The starting design is an antibody Fv set against a bacterial thioredoxin-dependent peroxiredoxin, an enzyme that reduces peroxides.

Target: MLQIGDQAPDFTLKTTTGDSFRLSEQRGQRAIVLYFYPKDDTPGCTAEACSFRDQYQDFQDLGAEVVGVSSDSEASHQKFTQKHRLPFPLLADVGGQVRKLYEVPRALLGLLPGRVTFVIDKEGMIRYIFNSMNRATDHVETAKKVLAELNQA

Starting design: VH: EVQLVESGGGVVQPGRSLRLSCAASGFGFGSYQDHWVRQAPGKGLEWVAVISKNGDNIYYADSVKGRFTISRDNSKSTLYLQMNNLRAEDTAVYYCAREEIVEVPDSSGYLLSIYYWGQGTLVTVSS VL: QSVLTQPPSVSAAPGQKVTISCSGSSSNIGLFGVSWYQQLPGTAPKLLIYDNSNRPSGIPDRFSGSKSGTSATLGITGLQTGDEADYYCGTWDLRLFGEVFGGGTKLTVL

Backbone model:
Amino acid sequence: MLQIGDQAPDFTLKTTTGDSFRLSEQRGQRAIVLYFYPKDDTPGCTAEACSFRDQYQDFQDLGAEVVGVSSDSEASHQKFTQKHRLPFPLLADVGGQVRKLYEVPRALLGLLPGRVTFVIDKEGMIRYIFNSMNRATDHVETAKKVLAELNQA
Amino acid sequence: EVQLVESGGGVVQPGRSLRLSCAASGFGFGSYQDHWVRQAPGKGLEWVAVISKNGDNIYYADSVKGRFTISRDNSKSTLYLQMNNLRAEDTAVYYCAREEIVEVPDSSGYLLSIYYWGQGTLVTVSS
Amino acid sequence: QSVLTQPPSVSAAPGQKVTISCSGSSSNIGLFGVSWYQQLPGTAPKLLIYDNSNRPSGIPDRFSGSKSGTSATLGITGLQTGDEADYYCGTWDLRLFGEVFGGGTKLTVL
């Protein structure tokens, strides 16, 4: 299992617009809030995405990008993004290979993909891991707290 | 049945070197990090260093940076602490400790808990 | 020396209750789960509490933990003479990028 202090594993996935996102290309540029969520258009995942959206300026001010990951298709992500006007990319992890690479645990005795947020600094280091299925919007508040602490010199 | 057993402690003069070993046995498959933590006589616990399971990530307390090196040999299930340029303030019981990751269904923060401690090995640095 | 602050000592009679405080900051207790360790005289530390309030297998429920803001508390009820030990809090620190411990609290059971 990935731990705080590990280098975040590199990957390439397609974004909502069909462009490629490669995690290692973000190094030296910005911190990444990489959040794994179970499925587009469910109540918890909608609340989480909308909370990231509503606080997106705060993440940009903290020098971070927000990136969501689920096994939904690009088409599903496009609909979810348009419906809720999400300003950040959603990555299509069809087949769940990146979720497996990040060792994201399943929830509800294996019935659902889990909900986990990684805060990755500009050097690509995992600085925080938040695992909560039921407290979906706490992922947003926690990521903000961590980034604020990291920005204090 | 799980065990961590330190060895290699002893009496050394300032400026000399010493290498500590920690043999791990009885542990199953899982994610963990290994630590050295020391305790000067009559004092509290002081964290020294951590190394990840695969050896890729290593961090030191400021008091030992540049003098101590943590390492591991997974084929031998052994953790090491190479201590160079020893000082009187390095006198302590040195514990190796294993931090296992405990997954809970709904947790805030990453659950890093030092579950297992060895018995400790005494290092005395004196003239 | 210690990043986390604990009282140096506490005492109570057998059967009584004590609490031991641990004060930290927004970069440690404010973000990460707090662990508590018991060190009986002449022995290695032993984990009592992890993630603020969880007990490992074999730790009786008279040991409890909680966290509020940047402070944590260990509670011990039904004190026994065998509880006489040093108690340490510990957690991760985001900015120091390492484990930090309290200075320890000596519990005396009178």

Numbering runs sequentially along each chain. H: and L: mark the binder's heavy and light chains, and target residues have no prefix. Every structure and outcome here is computed, and none is measured.

The Fv covers the target's N-terminal loop (M1 to D6), the strand from M125 to N131, and the C-terminal helix around E149. The heavy chain reaches the loop and strand, while the light chain lies across I4, R127, Y128 and the helix. Each round alters the working design, the best so far.

## Round 1: L:F97W

L:F97, in CDR-L3, rests against I4, G5, M125 and R127. Carrying L:F97W, the binder is probably much stronger, and the change is kept.

Tryptophan retains I4, M125 and R127 but loses G5, and L:F32 slips off I4. No new partner explains the gain, though the broader ring may cover this largely nonpolar patch better.

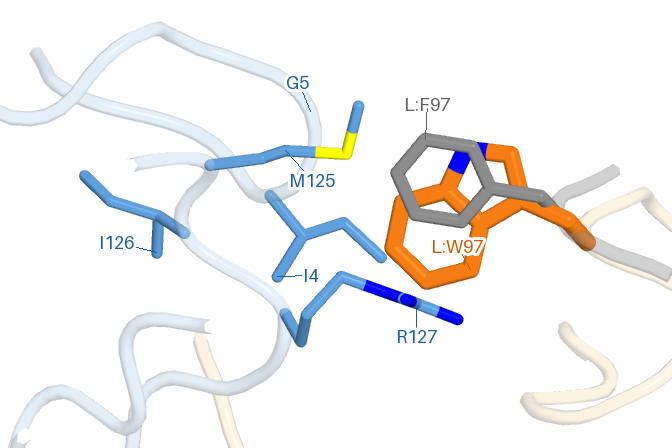
L:F97W beside I4, M125 and R127, with the old side chain gray, the new one orange and target residues blue. Throughout, dashed lines are the polar contacts of just the one model drawn; the discussion ignores those that don't recur across predictions.

## Round 2: H:S52R and H:S108N

H:S52 in CDR-H2 has no lasting target contact, and H:S108 in CDR-H3 grazes Y128, I129 and F130. Predicted binding improves with the pair, and both changes carry forward.

H:R52 forms a salt bridge with D6 and a hydrogen bond to the I4 backbone, while H:N108 settles against F130. Arginine's reach and charge suit the acidic D6, but this round cannot divide the credit.

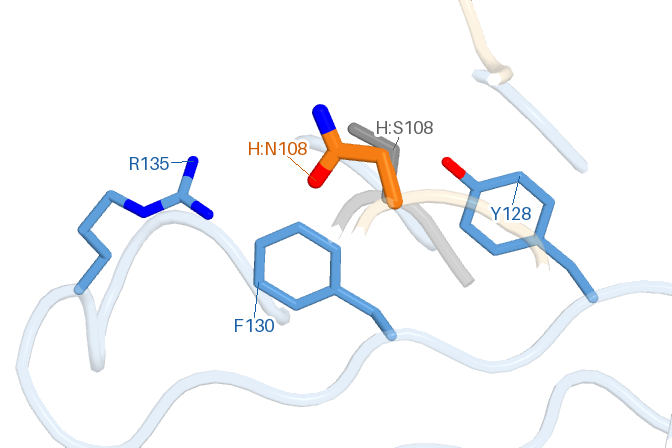
H:S108N near Y128, F130 and R135.

## Round 3: H:R52K and L:S26H

H:R52 holds I4 and D6, and L:S26 in CDR-L1 hydrogen-bonds to E149. These changes are expected to weaken binding, so both are dropped.

Lysine keeps the salt bridge but loses the backbone bond, perhaps because it lacks arginine's broad, forked tip. Histidine touches E149 without a hydrogen bond, and L:L94 loses that residue. Either change could be responsible.

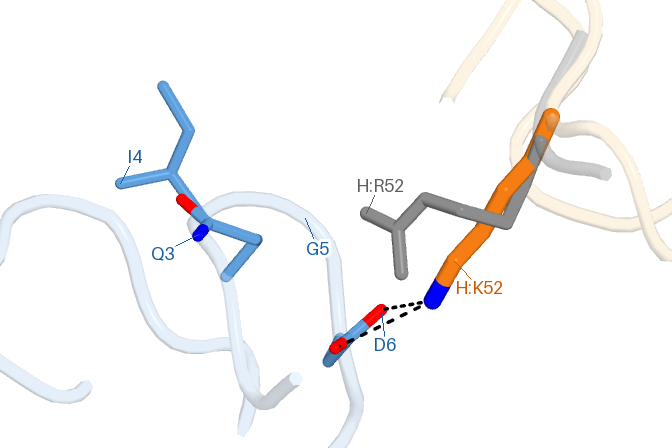
H:R52K beside Q3, I4 and D6.

## Round 4: H:Y32F and L:L94N

H:Y32 in CDR-H1 leans on Q3. L:L94 in CDR-L3 lies against R127, V146, E149 and L150, and its backbone bonds to R127. Modelled binding with the pair worsens sharply, and neither stays.

The complex can no longer be placed reliably, so new contacts are unknown. Polar asparagine seems a poor match for V146 and L150, although the lost tyrosine hydroxyl may also matter.

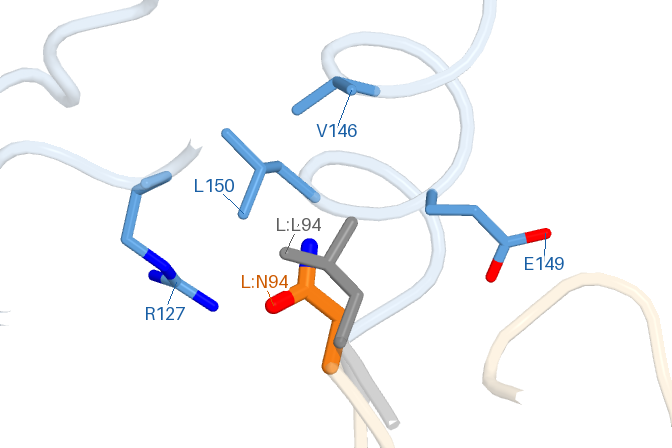
L:L94N with R127, V146, E149 and L150.

## Round 5: H:L111N and L:R95Y

H:L111 in CDR-H3 makes no persistent target contact. L:R95 in CDR-L3 now forms a salt bridge with E149 and touches Q152. With both replaced, the binder is probably far weaker, and the working design stands.

Tyrosine trades those partners for A153, and H:N111 stays off the target. The heavy chain even gains contacts with Q3, Y128 and I129. Tyrosine may fit poorly, or the leucine may have supported its loop.

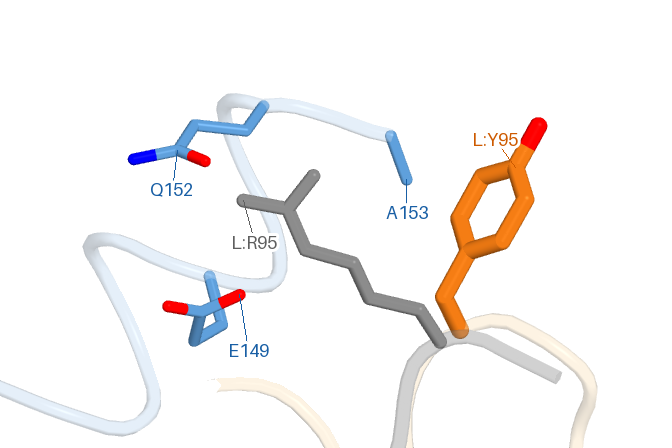
L:R95Y near E149, Q152 and A153.

## Round 6: L:S26V and L:R95V

Both old residues make polar contacts with E149: a hydrogen bond from L:S26 and a salt bridge from L:R95. In the prediction, binding improves, and both valines join the working design.

L:V26 sits against K145 and E149, and L:V95 against E149 and A153. H:R52 gains a bond to Q3, while L:L94 loses E149. Exposed polar bonds compete with water, so small nonpolar groups covering the helix may be worth more. Losing the salt bridge is therefore unlikely to explain round 5 alone.

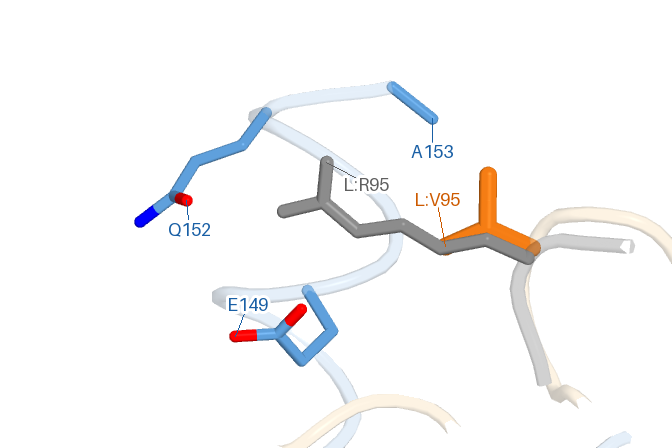
L:R95V near E149, Q152 and A153.

## Round 7: H:P105R and H:N108S

In CDR-H3, H:P105 sits clear of the target and H:N108 only brushes F130. The changes are expected to leave binding about as it is, and are not adopted.

Arginine just reaches N131, and the H:S108 backbone bonds to Y128. These peripheral contacts appear to add little.

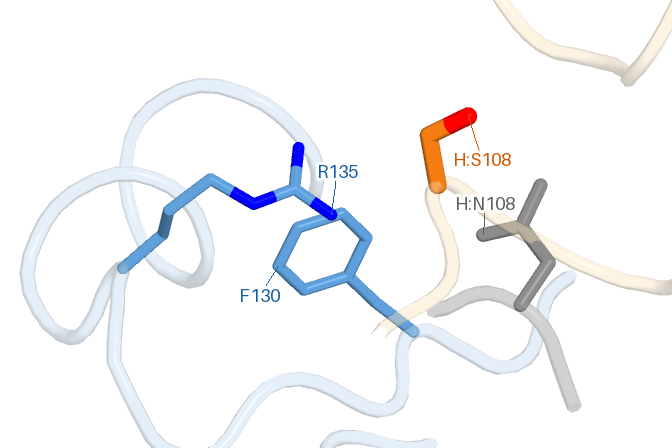
H:N108S near F130 and R135, with the old binder laid onto the new pose.

## Round 8: H:D106S and L:V26S

H:D106 in CDR-H3 has no regular target partner by now, while L:V26 covers K145 and E149. Computed binding with these changes worsens, so both are discarded.

L:S26 regains its hydrogen bond to E149 but gives up K145. H:S106 stays unengaged, and H:E103 loses M1. This fits a preference for valine at L:26, without isolating it.

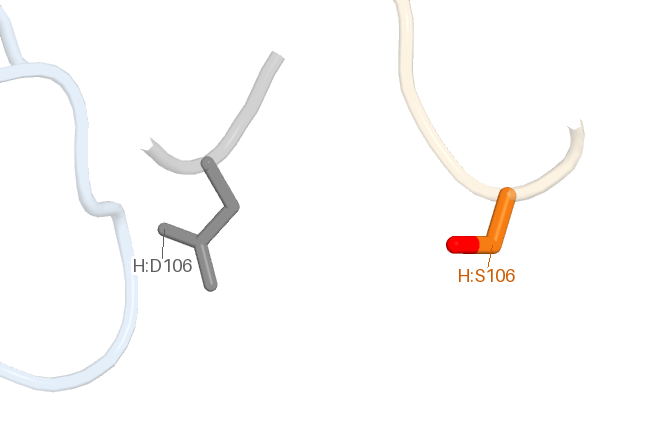
H:D106S, with the old binder laid onto the new pose and no target residue close enough to draw.

## Round 9: H:L112Q

H:L112 in CDR-H3 does not consistently touch the target. Carrying H:L112Q, the binder is probably no different in strength, and leucine remains.

Glutamine also finds no partner. Elsewhere, H:E103 picks up the target's P105 and H:R52 loses its bond to Q3. The position seems to tolerate a polar side chain.

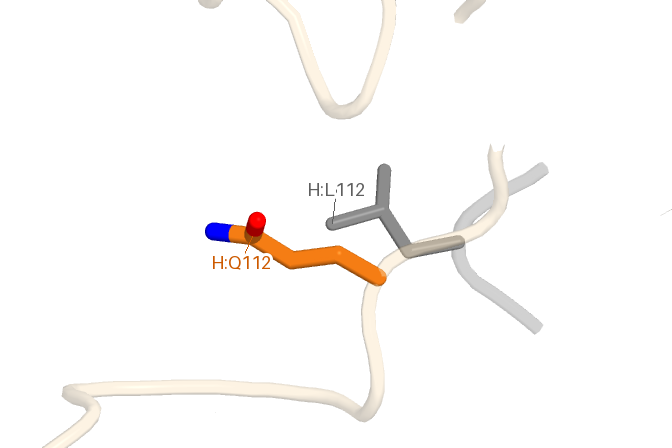
H:L112Q, with no target residue close enough to draw.

## Round 10: H:D106P and H:Y110F

H:D106 is off the target, and H:Y110, also in CDR-H3, skims I129. Predicted binding holds steady, so the working design is unchanged.

Proline lightly meets the target's P105, R106 and N131, and phenylalanine still skims I129. H:Y32 takes up Q3 as H:R52 releases it, and H:E103 leaves M1. Neither the aspartate nor the hydroxyl looks essential, which points round 8's loss further toward L:V26S.

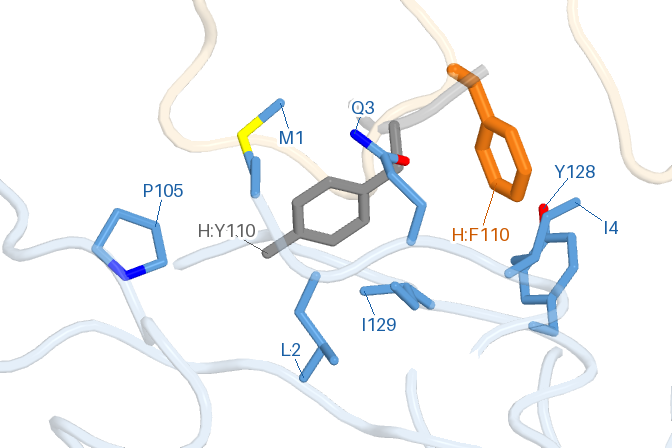
H:Y110F among Q3, I4, Y128 and I129.

## Round 11: H:L111V and L:S27V

H:L111 lacks a target partner, and L:S27 in CDR-L1 rests against E149. The pair is expected to weaken binding greatly and is set aside.

L:V27 still meets E149, and H:V111 stays unengaged. H:N57 gains G5, but L:L94 loses its packing against R127, L:V95 loses E149 and H:E103 loses M1. Both replacements of H:L111 accompany large predicted losses, suggesting a structural role, though neither comes alone.

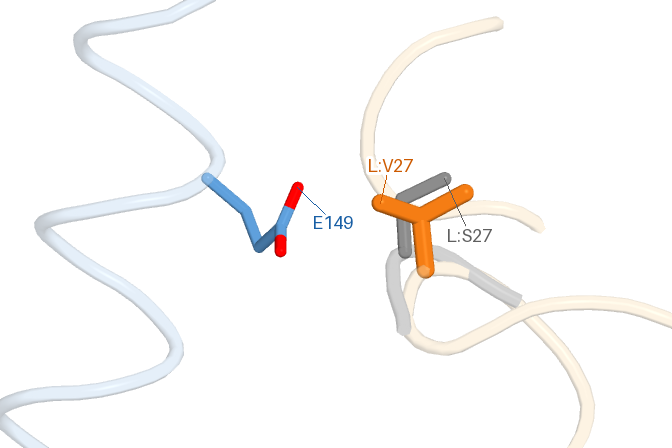
L:S27V beside E149.

## Round 12: L:F32Y and L:V95I

L:F32 in CDR-L1 lies against I4 and Y128, and L:V95 against E149 and A153. Modelled binding with these slightly larger residues worsens markedly, and both are rejected.

Tyrosine adds a hydrogen bond to the R127 backbone, and isoleucine adds L150. However, the pose shifts, with H:R52 losing Q3 and other heavy-chain contacts rearranging. The extra bulk may unseat a close fit, so added contacts need not help.

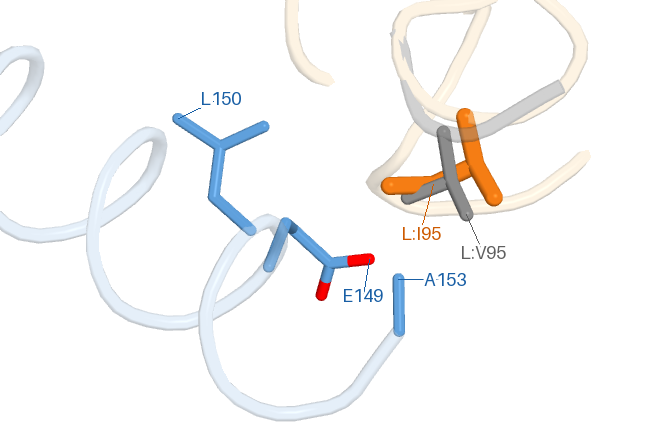
L:V95I beside E149, L150 and A153.

## Round 13: H:I101V and L:F32R

H:I101 in CDR-H3 grazes Q3, while L:F32 bridges I4 and Y128. Carrying both changes, the binder is probably much weaker, and neither is retained.

Valine loses Q3, and arginine makes only glancing contact with I4 and Y128. Packing also lapses at K145, R127 and M1. A flexible, charged side chain likely replaces the flat ring poorly, though H:I101V may contribute.

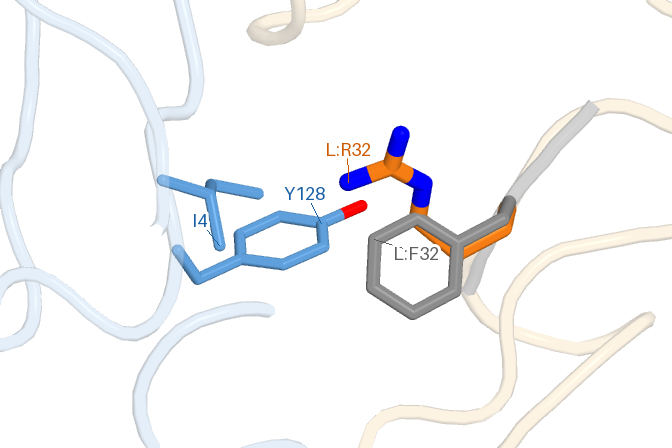
L:F32R beside I4 and Y128.

## Round 14: H:Y110T and L:F32L

H:Y110 lightly touches I129, and L:F32 sits against I4 and Y128. Computed binding deteriorates steeply, so both aromatic residues stay.

No trustworthy pose emerges from which to read contacts. Leucine may be nonpolar yet unsuitable in shape, or H:Y110's ring may support CDR-H3.

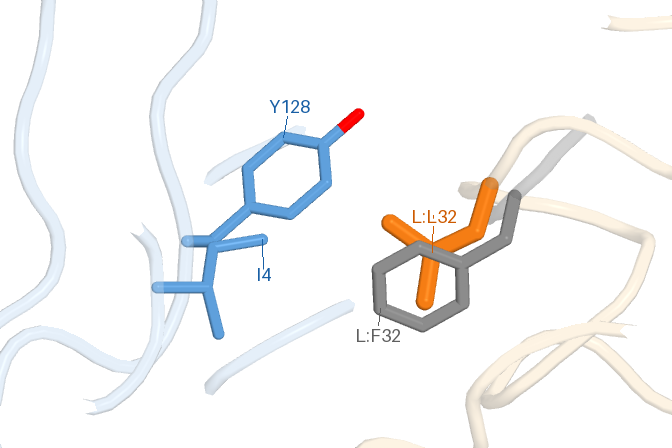
L:F32L with I4 and Y128.

## Round 15: H:N108S

H:N108 brushes F130. On its own, H:N108S is expected to leave binding essentially unchanged, and asparagine stays.

Serine brushes F130 too, and H:E103 loses M1. This indifference suggests that H:S52R supplied most of round 2's predicted gain.

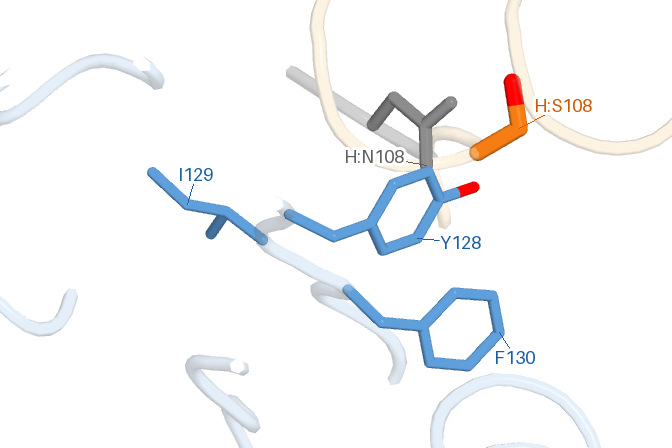
H:N108S near Y128, I129 and F130.

## What the predictions favor

The best design comes from round 6 and carries H:S52R, H:S108N, L:S26V, L:R95V and L:F97W. It has a confidently modelled interface and is predicted to bind far better than the start.

Final design: VH: EVQLVESGGGVVQPGRSLRLSCAASGFGFGSYQDHWVRQAPGKGLEWVAVIRKNGDNIYYADSVKGRFTISRDNSKSTLYLQMNNLRAEDTAVYYCAREEIVEVPDSNGYLLSIYYWGQGTLVTVSS VL: QSVLTQPPSVSAAPGQKVTISCSGSVSNIGLFGVSWYQQLPGTAPKLLIYDNSNRPSGIPDRFSGSKSGTSATLGITGLQTGDEADYYCGTWDLVLWGEVFGGGTKLTVL

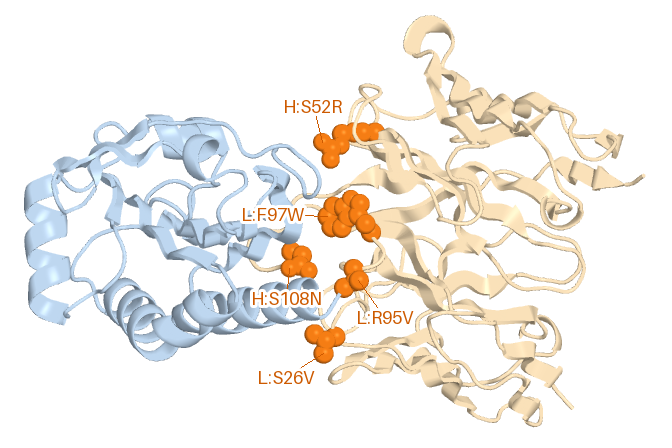
The final complex, with the target pale blue, the binder pale orange and side chains that differ from the start as orange spheres.

The predictions favor a largely nonpolar light-chain surface. Tryptophan at L:97, covering I4, M125 and R127, is the only gain from a single change. Beside it, L:W92 meets I4, L:F32 spans I4 and Y128, and L:L31 and L:L94 lie between strand and helix, making backbone bonds to Y128 and R127. Along the helix, valines at L:26 and L:95 together do better than polar partners for E149.

At the N-terminal loop, they favor polar contacts: arginine at H:52 for Q3, I4 and D6, supported by H:N57 at D6 and H:Y59 at the G5 backbone. H:108 and H:112 tolerate the substitutions tried.

On the evidence of paired changes, the predictions argue against replacing L:F32 or H:L111, making L:94 polar, enlarging L:V95, or removing the ring at H:110.